The target is an HTH domain-containing protein from Clostridium chauvoei.

Target sequence: MTGRVLIILRILSDKKIHTLEELSYKSEIPSSTIRRYINSFKDFGVEIESTRGPYGGYILKKFYYM

Starting nanobody, numbered sequentially along the chain: QVQLVESGGGLVQAGGSLRLSCAASGRTSDIVKMGWFRQAQGKEREFVATIITISGRTYYTNSVKGRFTISRDDATNTVYLQMNSLKPEDTAIYYCAATLLYYDDDTGRIVGETYWGQGTQVTVSS

Predicted starting complex, target first:
């Protein structure tokens, strides 16, 4: 079993743009929960960028570790 | 919340090989990376190798590249360090480490925490 935060990071690991709806569908995690995770990633040092527009989404730029 | 059990250390002649193992138990679903550090007598603990669980990507310190290989068995949450072409400079206590990454619903924050094994001695004789 893989933790919910790690599932989201795994999907983003291909370094491509993923919409919130796509992330929710693939992970089976509610969109509101995913949004909270992404907001918290910046404080933890995971670099995720948001893109705007009807095809916007999230893209992982850098994943730091300790 | 995570326990790490290391094995495989010992005495080996220079040029020889050893394979270290580290089995994780407990809250293993939140492990984002596992790896190895080492500490030689009189020195600070230094990074050796790590593997990222979600991508399989590996990283090594320069002095072990080409000689050491880290790998992981997802089914058993066990990480391995295959150490080839061993040198006296590789003599150290080797520590397994696991870093957990999870979201704490109560605080609304991502938590990162690293757990350590007890260490296993590797001694390389010339």
């Amino acid at each position: 079993m893989t933790g919910r935060v790690l599932i989201i990071l795994r999907i983003l690991s291909d370094k491509k743009i993923h919409t919130l709806e796509e992330l929710s569908y693939k992970s089976e995690i509610p969109s509101s929960t995913i949004r909270r995770y992404i907001n918290s990633f910046k404080d933890f040092g995971v670099e995720i960028e948001s893109t705007r527009g009807p095809y916007g989404g999230y893209i992982l730029k850098k994943f730091y570790y300790m | 919340q995570v326990q790490l059990v290391e094995s495989g250390g010992g005495l080996v002649q220079a040029g020889g090989s050893l394979r270290l193992s580290c089995a994780a138990s407990g809250r293993t679903s939140d492990i984002v990376k596992m790896g190895w550090f080492r500490q030689a007598q009189g020195k600070e603990r230094e990074f050796v190798a790590t593997i990222i669980t979600i991508s399989g990507r590996t990283y090594y310190t320069n002095s072990v590249k080409g000689r050491f290989t880290i790998s992981r068995d997802d089914a058993t949450n066990t990480v391995y360090l295959q150490m080839n072409s061993l040198k006296p400079e590789d003599t150290a206590i080797y520590y397994c480490a696991a870093t957990l990454l999870y979201y704490d619903d109560d605080t609304g924050r991502i938590v990162g925490e690293t757990y350590w094994g007890q260490g296993t001695q590797v001694t390389v004789s010339s």

Every structure and outcome here reflects how a prediction model sees the interface, and none comes from an experiment.

The first round pairs Y59H with L101G, and the variant is predicted to bind far more weakly than the starting design, which remains the parent sequence. The binder's Leu101, in CDR3, sits against target Val5, Leu6, Phe44 and Phe63, while Tyr59 in CDR2 has no steady contact. The variant cannot be placed reliably. Stripping the leucine from that hydrophobic patch is the likelier cause, though the swaps are not separated.

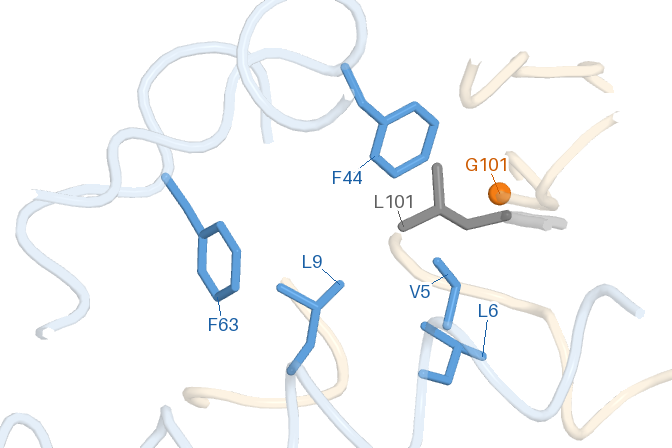
L101G beside target Val5, Leu6, Phe44 and Phe63, with the old side chain gray, the new one orange and target residues blue. Throughout, dashed lines are the polar contacts of just the one model drawn; the description keeps to bonds found in a majority of the models.

Next come V32L, G108F and G112S, which together are predicted to boost binding and are carried forward. In CDR1, Leu32 keeps valine's contacts with target Leu6 and Phe63. In CDR3, Ser112 rests on target Phe44, which glycine only grazed, and Arg109 gains a salt bridge to target Asp43. Phe108 loses the backbone hydrogen bond to target Ser40. Fuller packing may help, but no single swap can take the credit.

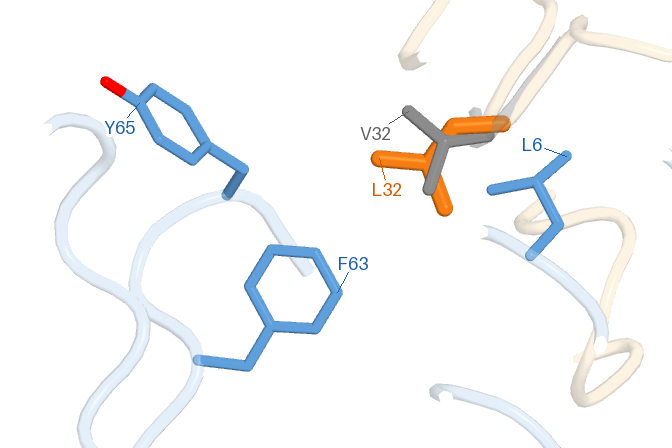
V32L with target Leu6, Phe63 and Tyr65.

The combination of T53I, R109W and I110K scores far below the parent sequence and is dropped. Binder Thr53 only brushes target Leu6, but Arg109 supplies the salt bridge, and Ile110 nestles among target Val5, Ser40, Phe41 and Phe44. No convincing pose emerges, plausibly because a charged lysine is costly to bury against two aromatic rings.

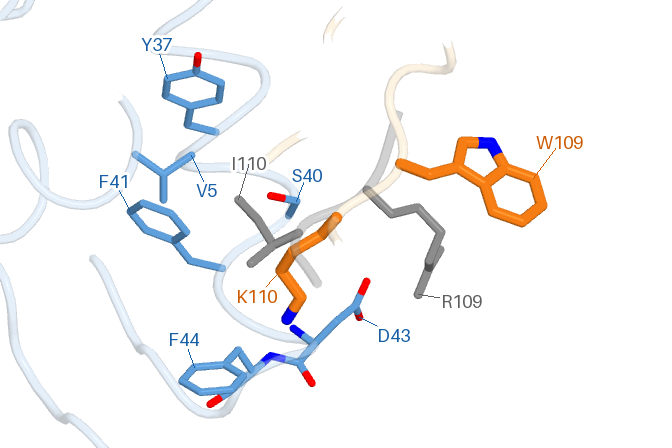
I110K and R109W near target Val5, Ser40, Phe41, Asp43 and Phe44.

S55T, on its own, is predicted to bind more tightly and joins the parent sequence. This CDR2 residue trades a glancing contact with target Met66 for one with Ser13. Elsewhere, binder Leu101 regains target Phe63, while Tyr103 leaves target Arg36 and the Arg109 salt bridge disappears. These mixed changes do not clearly explain the gain.

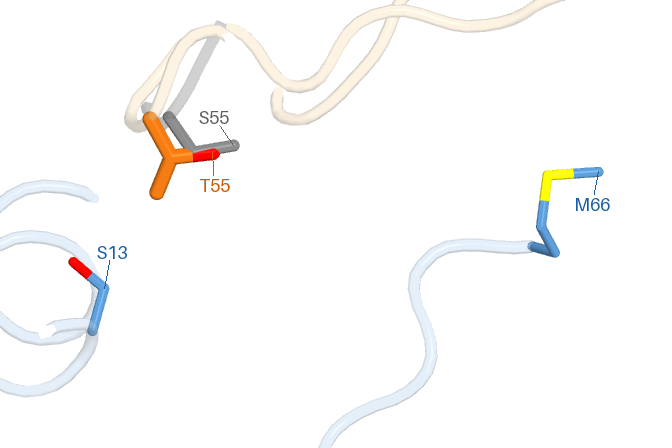
S55T with target Ser13 and Met66.

A round combining D30M, I31V and Y103R is predicted to diminish binding greatly, and none is kept. The two CDR1 residues lie at the fringe, near target Leu6, whereas Tyr103 lies against target Tyr37 and Ser40. The variant has no dependable pose. Arginine may be unwelcome so near the target's Arg36, although the CDR1 swaps could also disturb their loop.

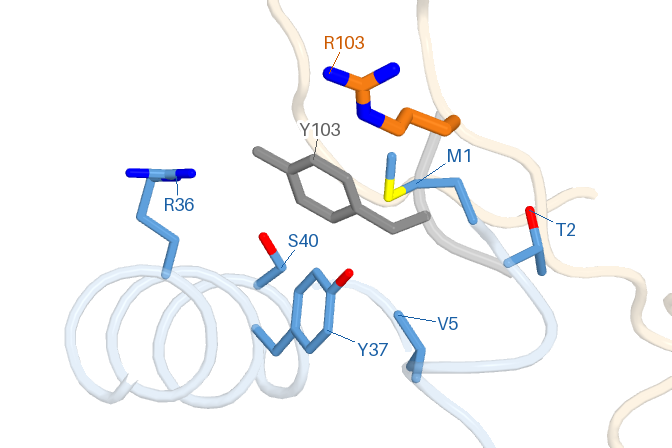
Y103R near target Arg36, Tyr37 and Ser40.

With S29I and Y103F, the design scores far below the parent sequence. Binder Ser29 normally lies along target Met1 and Thr2 and makes a backbone-to-backbone hydrogen bond with Gly3. Ile29 instead bonds to target Arg10, Phe103 takes over Gly3, and Leu101 loses target Phe63. Such an exchange of partners suggests that the whole nanobody has shifted into a poorer fit.

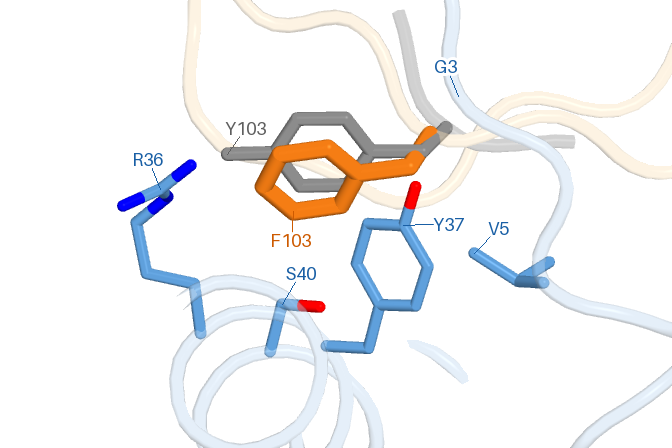
Y103F among target Gly3, Val5, Arg36, Tyr37 and Ser40.

L32I with L101R is predicted to bind far more weakly. In the parent sequence both leucines touch target Leu6 and Phe63, with Leu32 also reaching Tyr65 and Leu101 reaching Phe44. The variant finds no reliable placement. As with glycine earlier, the result fits a need for a nonpolar side chain at 101, though neither swap there is tested alone.

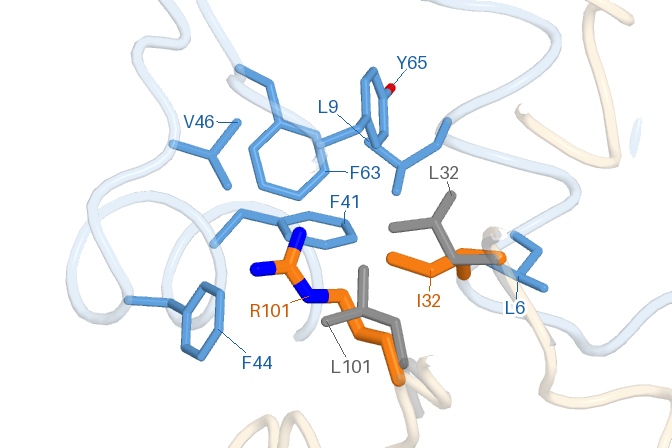
L101R and L32I laid onto the earlier design's pose, with target Leu6, Phe44, Phe63 and Tyr65.

The single swap I54L is predicted to diminish binding sharply. Ile54 in CDR2 lies against Leu6, Leu9 and Arg10 on a target helix. Leucine keeps these and adds Met66, but binder Leu101 loses target Phe63. The contacts hardly account for so large a drop; perhaps isoleucine's branch near the backbone fits the helix in a way its isomer cannot.

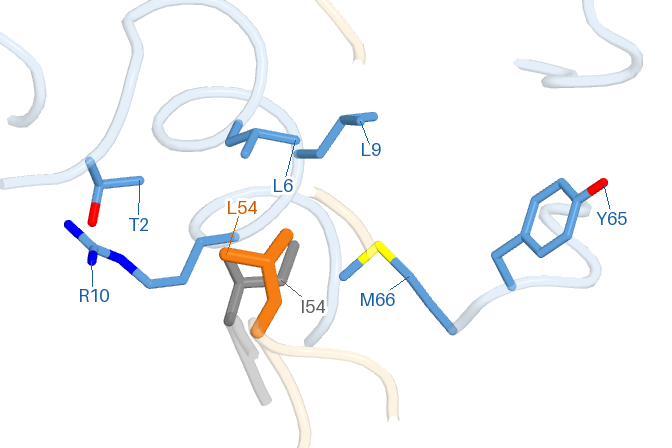
I54L with target Leu6, Leu9, Arg10 and Met66.

F108Y and I110V together score below the parent sequence. Either ring at 108 merely skims target Ser40. Val110 retains isoleucine's partners and adds target Tyr37 and a backbone hydrogen bond to Ser40, yet Leu101 loses target Phe63 and Tyr103 trades target Ser40 for Arg36. The smaller valine may draw CDR3 toward this helix at the expense of packing elsewhere.

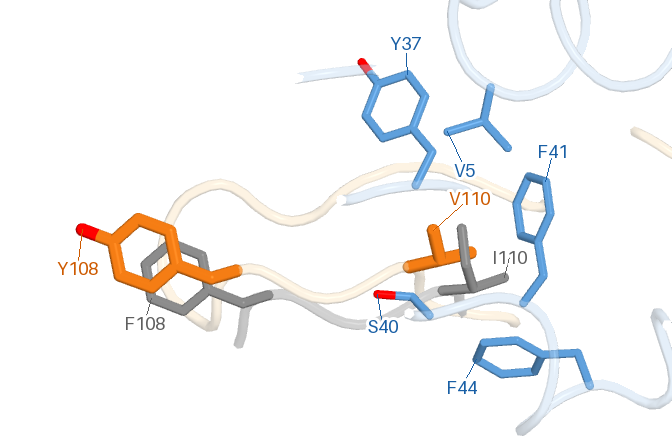
I110V and F108Y beside target Val5, Tyr37, Ser40, Phe41 and Phe44.

The next round brings Y59R and T99V, and this design is predicted to bind more tightly, becoming the parent sequence. Position 59 makes no steady contact before or after. Val99 in CDR3, however, meets target Tyr65, which threonine did not, and binder Ser112 now reaches that ring too. Replacing a hydroxyl with a methyl beside an aromatic ring is a reasonable explanation, although Arg59 may contribute indirectly.

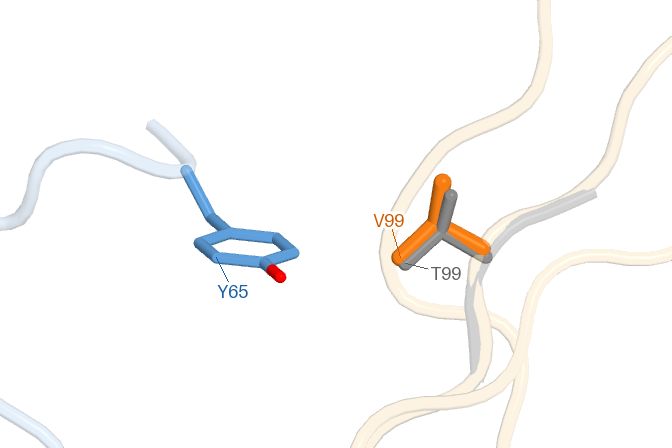
T99V with target Tyr65.

Y103E alone is predicted to weaken binding. Where tyrosine lay against target Tyr37 and Ser40, glutamate keeps Tyr37, hydrogen bonds to it and forms a salt bridge with Arg36. Across the interface, though, binder Leu32 and Val99 lose target Tyr65, and Ile54 loses target Met66. The new polar bonds apparently fail to repay the lost packing on the target's C-terminal tail.

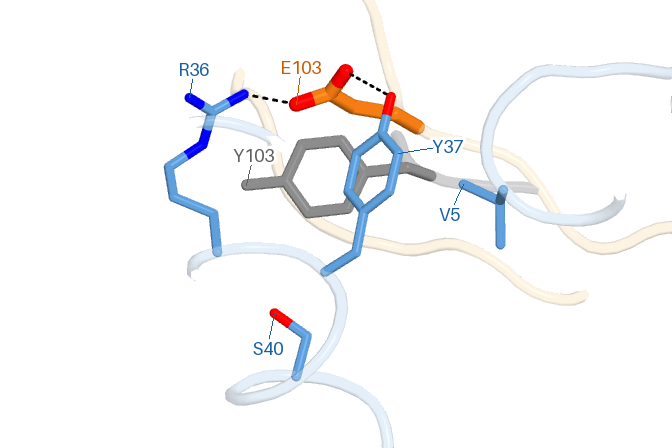
Y103E near target Arg36, Tyr37 and Ser40.

Swapping in S29A, L32I and T55D gives a design that scores below the parent sequence. Ala29 preserves serine's contacts, including the backbone bond to target Gly3. Ile32 keeps target Leu6, Phe63 and Tyr65 but misses Met66, and Asp55 gives up threonine's light touch on target Ser13 and Met66. A looser hold on Met66 may be the cost.

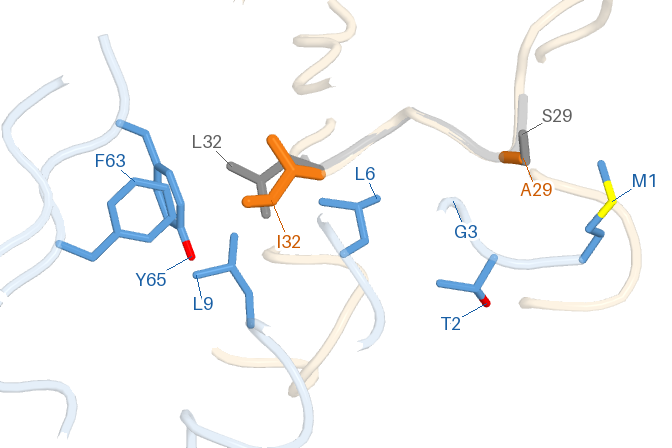
L32I and S29A with target Met1, Thr2, Gly3, Leu6, Phe63 and Tyr65.

L32F plus Y103M is predicted to bind more weakly. Phe32 has the same partners as leucine, while Met103 holds target Tyr37 but not Ser40. Binder Arg59 and Phe108 pick up contacts, yet Ile54, Leu101 and Ile110 lose target Met66, Leu6 and Val5, respectively. Either the bulkier ring at 32 or the missing ring at 103 could be loosening the central packing.

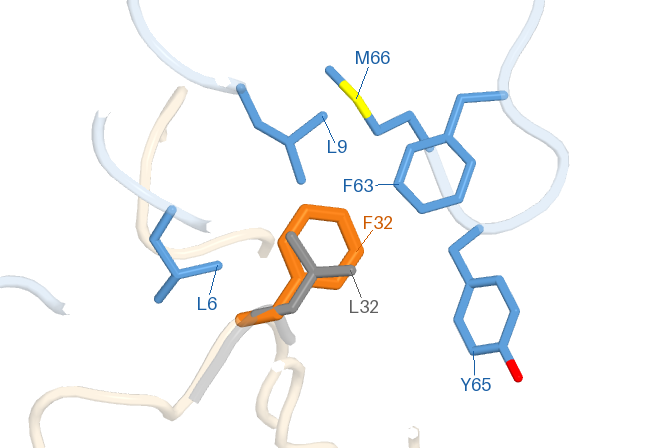
L32F among target Leu6, Phe63, Tyr65 and Met66.

Combining L32D with I54L puts the design far below the parent sequence. Asp32 touches and hydrogen bonds to target Tyr65 but abandons Leu6, Phe63 and Met66, and Leu54 keeps only target Leu9 and Arg10. Binder Lys33, Val99 and Leu101 also lose contacts with the tail. A carboxylate probably suits this greasy patch poorly, but I54L already causes a large predicted drop by itself.

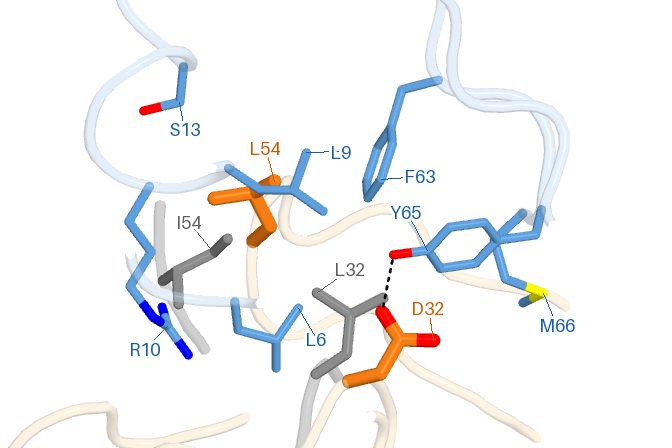
I54L and L32D with target Leu6, Leu9, Arg10, Phe63, Tyr65 and Met66.

I110L, S112R and T114D are together predicted to diminish binding. Leu110 keeps isoleucine's partners, and position 114 makes no steady contact either way. Arg112 still lies on target Phe44 and Tyr65 but lacks serine's hydrogen bond to the tyrosine. Binder Leu32 and Val99 lose that ring, and Leu101 slides from target Leu6 to Val5, suggesting a small, unfavorable shift.

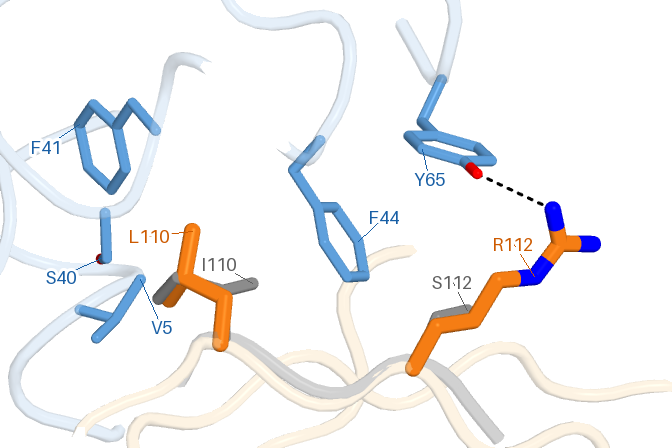
I110L and S112R beside target Val5, Phe41, Phe44 and Tyr65.

Pairing I110L with S112G also scores below the parent sequence. Leu110 again keeps its neighbors, while Gly112 loses target Tyr65 and only grazes Phe44. The same changes recur at binder Leu32, Val99 and Leu101. Both rounds introduce Leu110 and remove the serine hydroxyl, so either could be responsible.

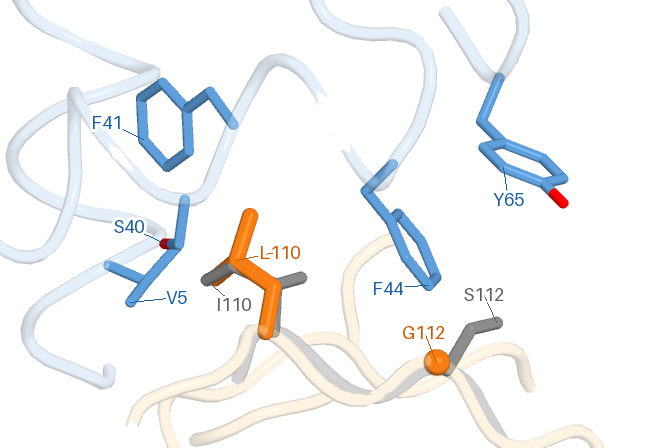
I110L and S112G beside target Val5, Phe41, Phe44 and Tyr65.

The best design carries V32L, S55T, Y59R, T99V, G108F and G112S. It is predicted to bind far more tightly than the starting nanobody, with a confidently modelled interface.

Final sequence: QVQLVESGGGLVQAGGSLRLSCAASGRTSDILKMGWFRQAQGKEREFVATIITITGRTRYTNSVKGRFTISRDDATNTVYLQMNSLKPEDTAIYYCAAVLLYYDDDTFRIVSETYWGQGTQVTVSS

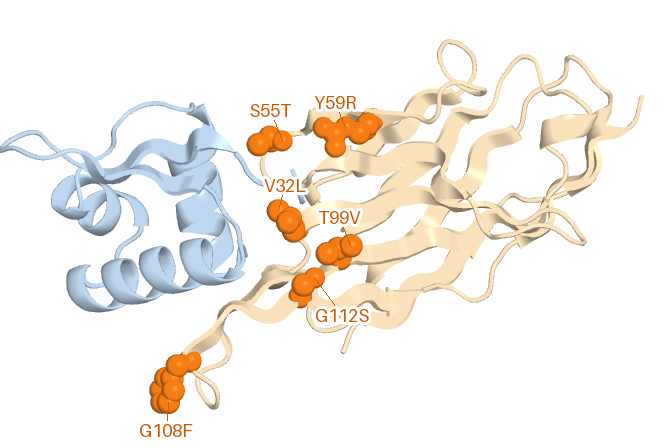
The final complex, with the target pale blue, the binder pale orange and side chains that differ from the start as orange spheres.

The predictions favor a binder that covers the target's hydrophobic face with closely fitted aliphatic side chains: Leu32 and Leu101 over target Leu6 and Phe63, Ile54 against target Leu6, Leu9 and Arg10, and Ile110 among target Val5, Phe41 and Phe44. They also favor a firm hold on the target's tail, where binder Leu32, Val99 and Ser112 surround Tyr65, Lys33 bonds to its backbone, and Ile52 and Ile54 meet target Met66. At the edges, a small residue at 29 preserves the backbone bond to target Gly3, and no design replacing Tyr103 improves on keeping it against target Tyr37 and Ser40.

The predictions argue against charge or glycine in the hydrophobic center, and against new polar bonds that come at the cost of packing on the tail. Even exchanging leucine and isoleucine deserves caution, since shape appears to matter here alongside hydrophobicity.